Nanobody design against a Pedobacter nuclear transport factor 2 family protein

A surface that mixes oily and charged side chains poses a problem for any binder: covering the oily ones is favorable, but covering a charge strips it of water, at a cost unless a partner is supplied. The target, a nuclear transport factor 2 family protein from Pedobacter, presented such a site, spread over helices, strands and loops. All structures and outcomes described here were computed from models of the interface, and none was measured.

Target sequence: MKRNLFVLLLLVVGSRALAQNTAPGGEEKAVKSAINQLFQGMLQADSALAAGAFDRGVVLQTIKTGSGNNMVQTDQLNSFLSFVARGKKGRFEERIVFTHVHIDGPLASVWTDYQFFNSGIFSHCGVNSFQLVKKEGGWKIVHLIDTRRKEPCKPQP

Starting nanobody sequence: QVQLVESGGGSVQAGGSLRLSCAASGRDTFLFAMAWFRQAPGKERENVAVILSFGGIEYYAESVKGRFTISRDNAKNTVYLQMNSLKPEDTAVYYCAAVKEDPDELNDPSSVDYWGQGTQVTVSS

Co-folded model of the target and the binder:
Amino acid sequence: MKRNLFVLLLLVVGSRALAQNTAPGGEEKAVKSAINQLFQGMLQADSALAAGAFDRGVVLQTIKTGSGNNMVQTDQLNSFLSFVARGKKGRFEERIVFTHVHIDGPLASVWTDYQFFNSGIFSHCGVNSFQLVKKEGGWKIVHLIDTRRKEPCKPQP
Amino acid sequence: QVQLVESGGGSVQAGGSLRLSCAASGRDTFLFAMAWFRQAPGKERENVAVILSFGGIEYYAESVKGRFTISRDNAKNTVYLQMNSLKPEDTAVYYCAAVKEDPDELNDPSSVDYWGQGTQVTVSS
Repeated sequence: MKRNLFVLLLLVVGSRALAQNTAPGGEEKAVKSAINQLFQGMLQADSALAAGAFDRGVVLQTIKTGSGNNMVQTDQLNSFLSFVARGKKGRFEERIVFTHVHIDGPLASVWTDYQFFNSGIFSHCGVNSFQLVKKEGGWKIVHLIDTRRKEPCKPQP
Repeated sequence: QVQLVESGGGSVQAGGSLRLSCAASGRDTFLFAMAWFRQAPGKERENVAVILSFGGIEYYAESVKGRFTISRDNAKNTVYLQMNSLKPEDTAVYYCAAVKEDPDELNDPSSVDYWGQGTQVTVSS
């Protein structure tokens, strides 16, 4: 009788995997679509499209790596959107690969590899870490932090 | 309505280092691109390095690649130029420049929106 209790504990531990498997496929697509909307806004120099991906209170950060010291730069949303609006169509292209997407009700956490291109010329690569919240208007990015480097870059599909 | 103030210039011997800073102040201080230019006596002003507010480093002059590093702190509206392995040929007045709309305006100094007053860098042999 007590030997069957150990099998039941393994099923409970497996519930984390079941929670991931029960995340709706539509919700994962919607989360990815919100992130892709940001990068389409950048590519098209469409600040309204890019702005639609963000919560108004979003925290935007970049890790500035240096010789032995990593610093966090925090940027203003309106400054970023002004940068997007003053670009030219096709100038700023970020190519991403979704490596992790985790959803718990109204919360999503997303990890992407990226390469950034300026007028078709490779500029830098790194990782984006996103936190999103599902709001009335859809999934909105509430925090984005990235790393930036020339190498190593993760392979693009 | 934006003022650019350079600092960090001075005299060093060849092989030395200097770090220039340029702080932007005023109202509506969004600057699409910031840059360093330099002008040696008897020469035209030349672009040394360009950095975008979010797109990263746009340009280095061939004569400074590997020795100079441009960086930017958007929270402080400040651009930096770390100058290492300095040579007598680097002797010039160094100017901070900024544009609000289009980094291609940096290709024509008369199209630049804001200039700093300049800081002297002198490298002795």

Residues are numbered sequentially along each chain, not by an antibody scheme. Each variant was made from the best nanobody so far, called the parent, and compared with it. The starting design could not be placed on the target with confidence.

E58Y/E101D ranked worse than the starting design. It replaced an acid in CDR2 with an aromatic ring and shortened an acid in CDR3. Neither nanobody had a reliable placement, so no contact explained the result and neither change could be blamed alone.

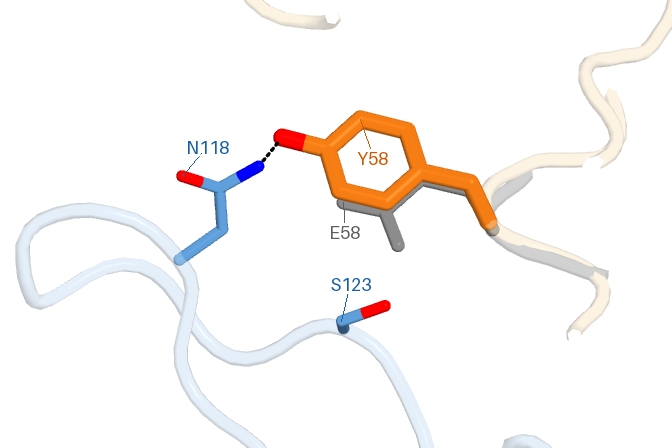
E58Y near target N118 and S123, with the old binder laid onto the new pose, the old side chain gray, the new one orange and target residues blue. Each close-up shows one of several predicted models, with close polar atoms joined by dashes; the text counts only contacts that most of the models share.

N107T, in CDR3, was predicted to be helpful and became the parent. The nanobody now had a pose whose contacts could be read, yet T107 itself made no consistent contact with the target. The small, branched threonine may have influenced the shape of the loop, but the contacts did not account for the gain.

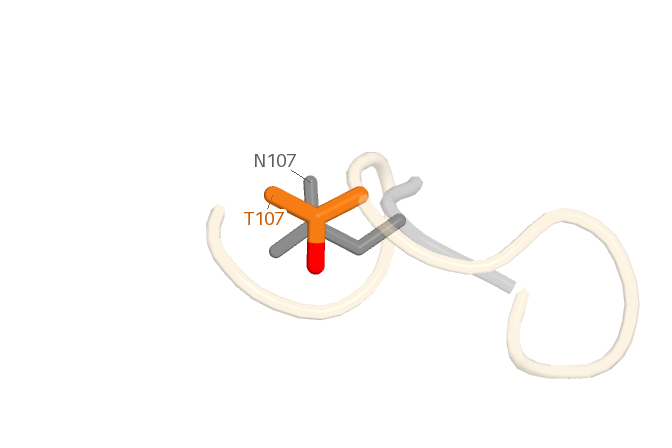
N107T, with no target residue close enough to be drawn.

D104E left the ranking about where it was and was not kept. In the parent's CDR3, D104 formed salt bridges with target K88 and R91, both in a loop. The longer glutamate retained only the bridge to K88, which suggested that the exact reach of this acid mattered little.

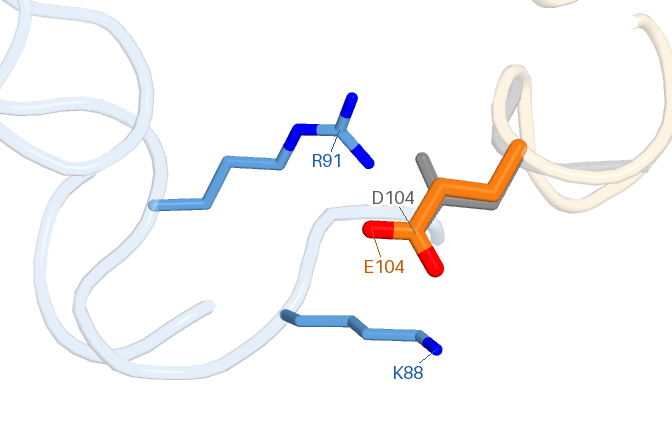
D104E with target K88 and R91.

With T107V the design ranked worse, and its placement became uncertain. Valine has nearly the shape of threonine but carries a methyl in place of the hydroxyl. Since asparagine had also done less well, the position may have needed both the branched shape and the polar group, for reasons no target contact revealed.

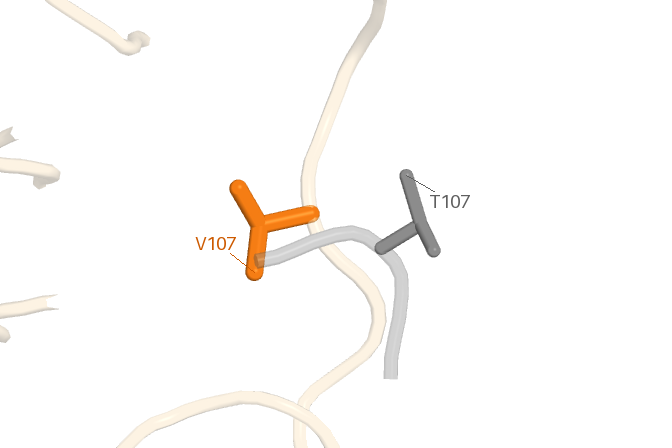
T107V laid onto the earlier design's pose, with no target residue near enough to show.

F54R, in CDR2, was predicted to be very harmful. The parent's F54 lay against target D75, S79, F80 and F83, whereas the arginine variant had no dependable pose. Although target D75 offered a possible charge partner, a flexible cation was probably a poor substitute for a ring beside two phenylalanines.

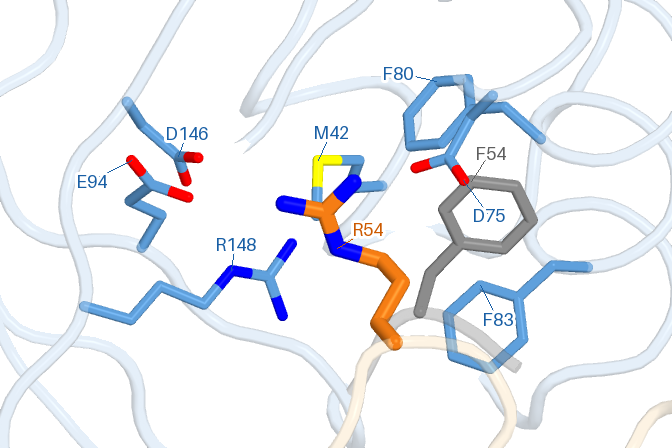
F54R with target M42, D75, F80, F83, E94, D146 and R148.

A33P ranked far worse. The parent's A33, in CDR1, had no stable contact with the target, yet the variant could no longer be placed reliably. Proline restricts the backbone and removes an amide hydrogen, so it may have distorted the support for the neighboring binder residue F32.

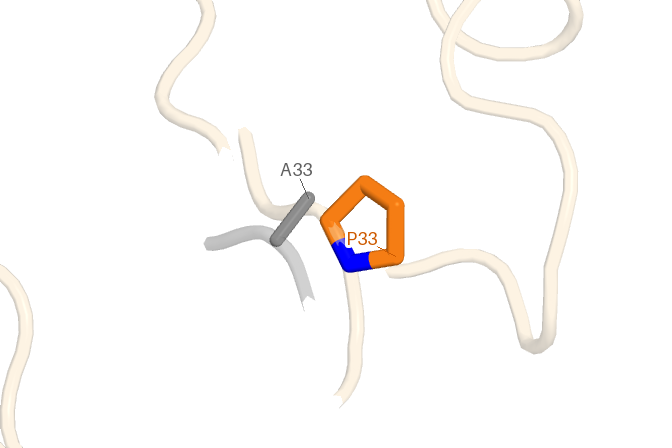
A33P, with no target residue within drawing distance.

The pair F32E/E101H also ranked far below the parent. Binder F32 in CDR1 had rested against target F83, R86, G87 and F92, while E101 in CDR3 had formed a salt bridge with target R86. The variant gave up both the ring and that acid and had no trustworthy pose. Either loss could have been responsible.

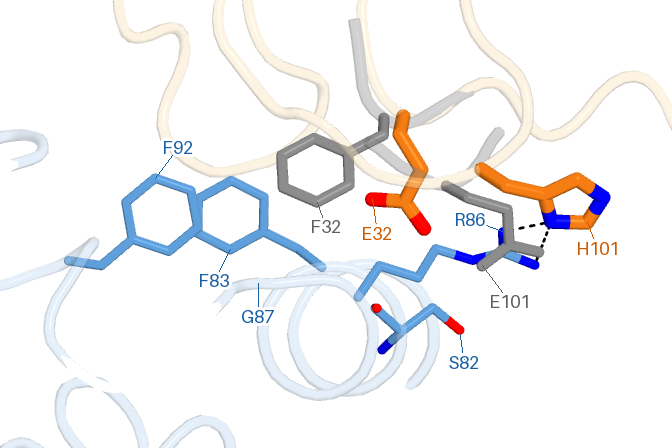
F32E/E101H with target S82, F83, R86, G87 and F92.

F32Y/P103D was predicted to be strongly harmful, and again the placement was uncertain. Tyrosine added a hydroxyl to a ring that had sat against target F83 and F92. Binder P103 had only grazed target R91, but may have held CDR3 in shape. With both changed together, the result did not show whether tyrosine alone was tolerated.

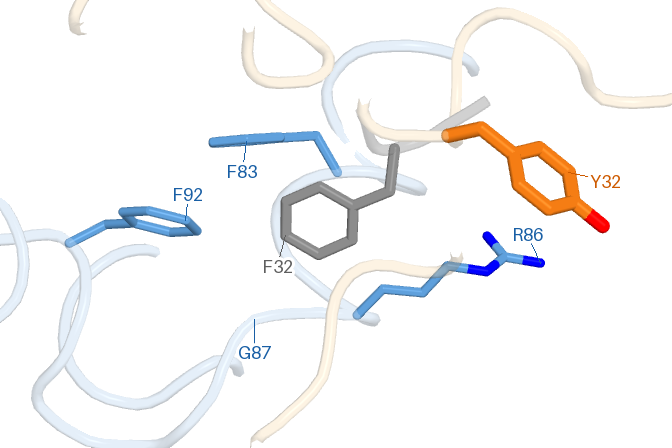
F32Y laid onto the earlier design's pose, with target F83, R86, G87 and F92.

F54W ranked better and joined N107T in the parent. Tryptophan kept the contacts with target F80 and F83 and exchanged those with D75 and S79 for M42 and F116, so the larger ring plausibly helped by reaching more nonpolar surface. CDR3 contacts shifted too. Binder D102 gained hydrogen bonds to the backbone of target R86 and K88 and settled against G87, while binder E101 lost its salt bridge with target R86.

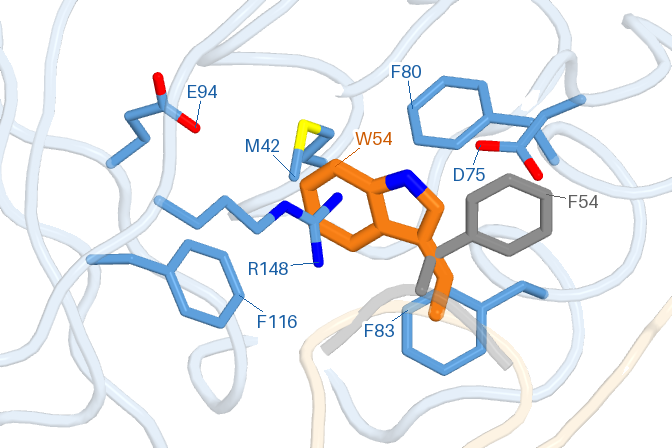
F54W with target M42, D75, F80, F83, E94, F116 and R148.

L52F, in CDR2, was predicted to be harmless but no improvement, so leucine stayed. The ring kept leucine's contacts with target F83 and F92 and added R91. Binder I57 came against target F92 and F116, and the backbone of binder G55 gained a hydrogen bond to target R148. Binder E58, however, lost its salt bridge with target R91 and its hydrogen bond to N118, perhaps cancelling those gains.

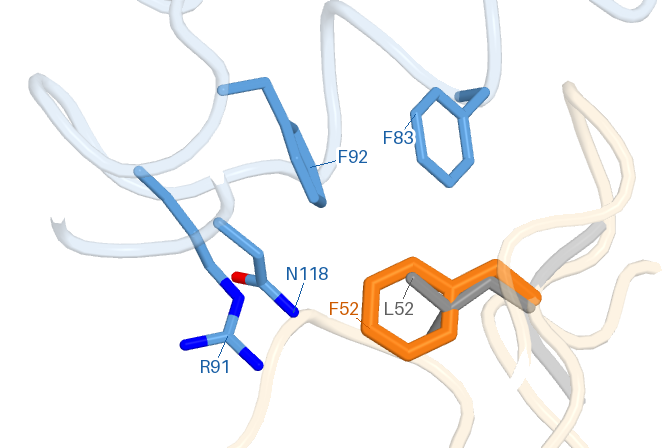
L52F with target F83, R91, F92 and N118.

E58Q/P103W ranked far worse, leaving no pose that could be trusted. Glutamine removed the charge from binder E58, which had paired with target R91 and hydrogen-bonded to N118. Tryptophan put a bulky ring where proline had only brushed target K88 and R91. Lost attraction, crowding and an altered CDR3 shape were all possible causes and could not be separated.

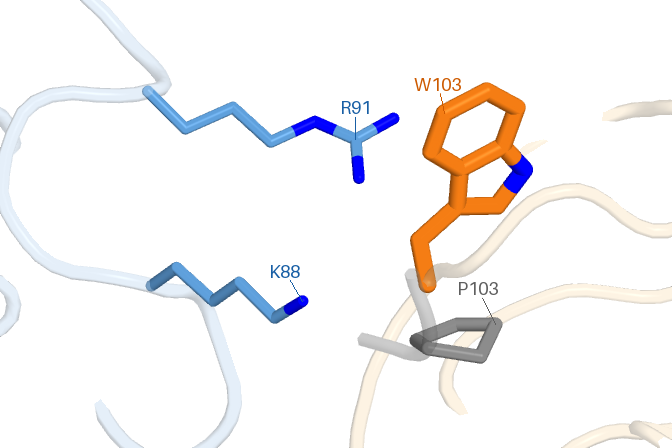
P103W laid onto the earlier design's pose, with target K88 and R91.

W54F/G55L was predicted to be helpful and became the parent. Binder F54 returned to target D75, S79, F80 and F83. Where glycine had made only glancing contacts, binder L55 fitted against target M42, F83, F92 and F116, and its backbone hydrogen-bonded to H124. Binder I57 also gained contact with target F92, F116 and N118. In exchange, binder E58 lost its links to target R91 and N118, and binder K100 its backbone hydrogen bond to target R86.

Leucine appeared to take over the nonpolar surface that tryptophan had reached. This variant differed only by G55L from the earlier N107T parent, which F54W had already beaten, so the advance over that design could be credited to leucine.

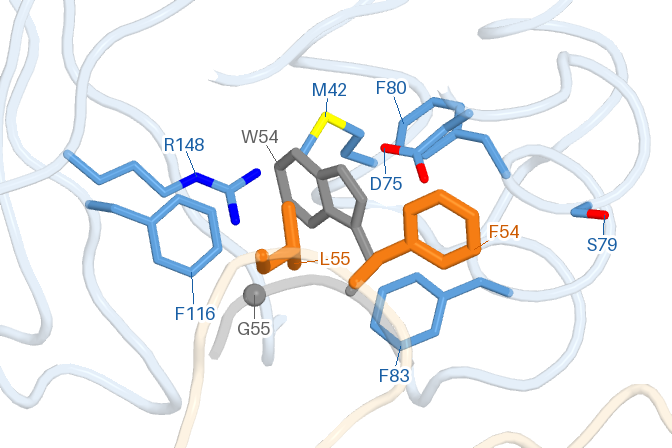
W54F/G55L with target M42, D75, S79, F80, F83, F116 and R148.

K100G made no real difference to the ranking and was not carried forward. Lysine and glycine alike only skimmed target R86 from this CDR3 position. Binder D102 lost a backbone hydrogen bond to target K88, apparently at little cost.

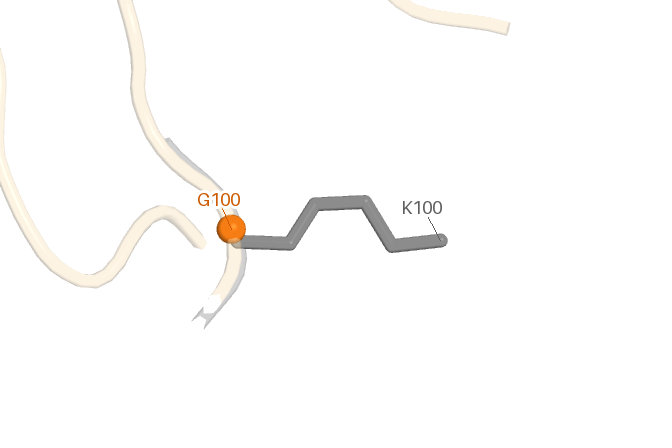
K100G, with no target residue close enough to appear.

F54T ranked far worse than the parent. Threonine hydrogen-bonded to target D75 and still touched F80 and F83, but no longer met S79. The backbone hydrogen bond of binder L55 moved from target H124 to R148, binder I57 lost target N118, and binder K100 regained its bond to target R86. Taken with the arginine and tryptophan results, this suggested that position 54 needed a broad nonpolar face that a hydrogen bond could not replace.

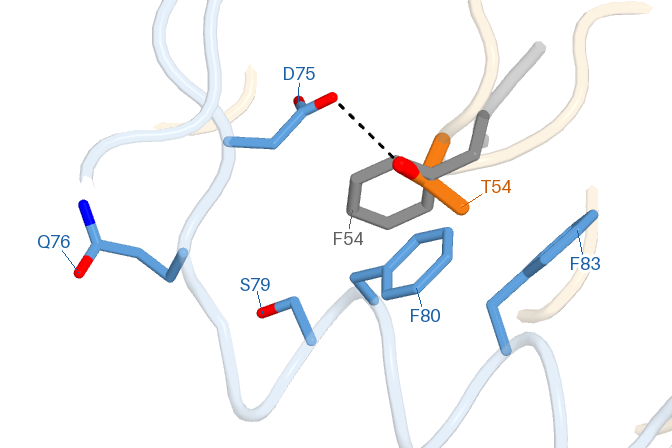
F54T with target D75, Q76, S79, F80 and F83.

F32D was predicted to be harmful. Aspartate formed a salt bridge with target R86 and stayed against F83, but lost G87 and F92. Nearby, binder F30 lost its contacts with target S82, F83 and R86. The new charge pair apparently did not repay the loss of aromatic packing across CDR1.

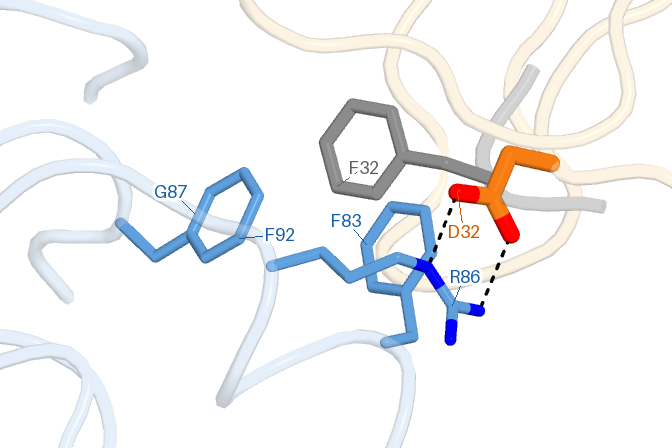
F32D with target F83, R86, G87 and F92.

After I57Q, in CDR2, the design ranked worse. Glutamine remained against target F116 and N118 and made hydrogen bonds to N118 and S123, but lost isoleucine's contact with F92. Further hydrogen bonds appeared from binder N74 to target D75 and from the binder's K100 backbone to target R86. Such bonds largely replace bonds to water, so they may have been worth less than nonpolar cover for target F92.

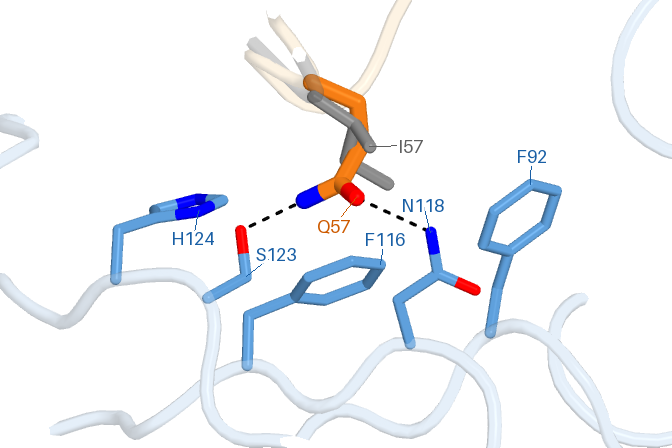
I57Q with target F92, F116, N118, S123 and H124.

S53I was predicted to be very harmful. The CDR2 serine had only lightly touched target F83, and isoleucine found no lasting contact. Binder F32 lost target G87, while binder L55 lost target M42 and switched its backbone hydrogen bond from H124 to R148. Binder K100 and E101 gained a hydrogen bond and a salt bridge, respectively, with target R86. The bulkier residue probably disturbed the loop and displaced its neighbors.

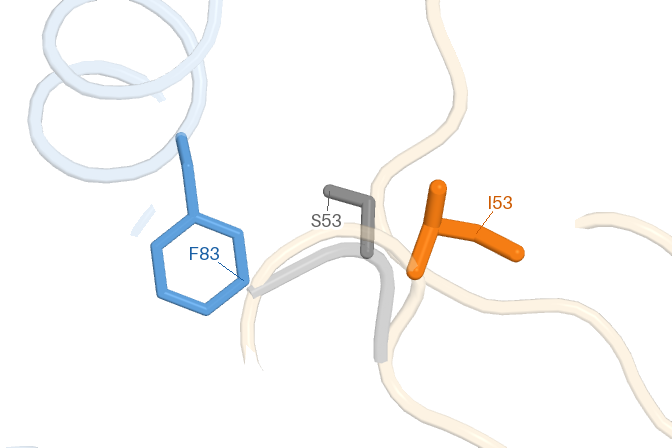
S53I with target F83.

The best design overall was the one produced by W54F/G55L, which differed from the start only by G55L/N107T. It ranked far better than the starting nanobody, although its predicted interface was only moderately confident.

Final nanobody sequence: QVQLVESGGGSVQAGGSLRLSCAASGRDTFLFAMAWFRQAPGKERENVAVILSFLGIEYYAESVKGRFTISRDNAKNTVYLQMNSLKPEDTAVYYCAAVKEDPDELTDPSSVDYWGQGTQVTVSS

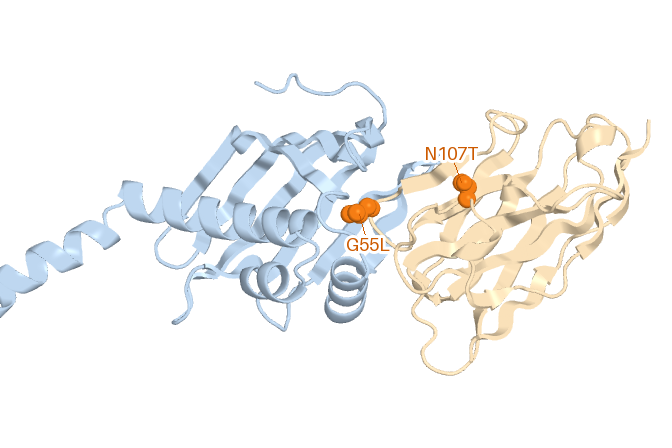
The whole final complex, with the target pale blue, the binder pale orange and the side chains that differ from the start as orange spheres.

The predictions favored a binder that covered the target's nonpolar patch of M42, F80, F83, F92 and F116. CDR2 did much of this, with an aromatic ring at 54, leucine at 55, nonpolar isoleucine at 57, and either leucine or phenylalanine at 52. In CDR1, F30 and F32 extended the cover over target F83 and R86. At the polar edge, binder Y59 hydrogen-bonded to target N118, and binder E101 lay against target R86. The CDR3 acids D102 and D104 paired with target R91 and K88, respectively, and D102 also hydrogen-bonded to the target's backbone. Either acid served at 104, while binder positions 30, 59 and 102 were never varied.

Around these contacts, the predictions favored keeping the binder's small S53 and A33 and its T107, though they touched the target little or not at all. Binder E58, E101 and P103 were changed only in pairs that ranked worse, so their individual needs remained unresolved. The changes to avoid were added bulk at 53, proline at 33 and, most consistently, polar or charged replacements at 32, 54 and 57, which ranked worse even when they made a new hydrogen bond or salt bridge.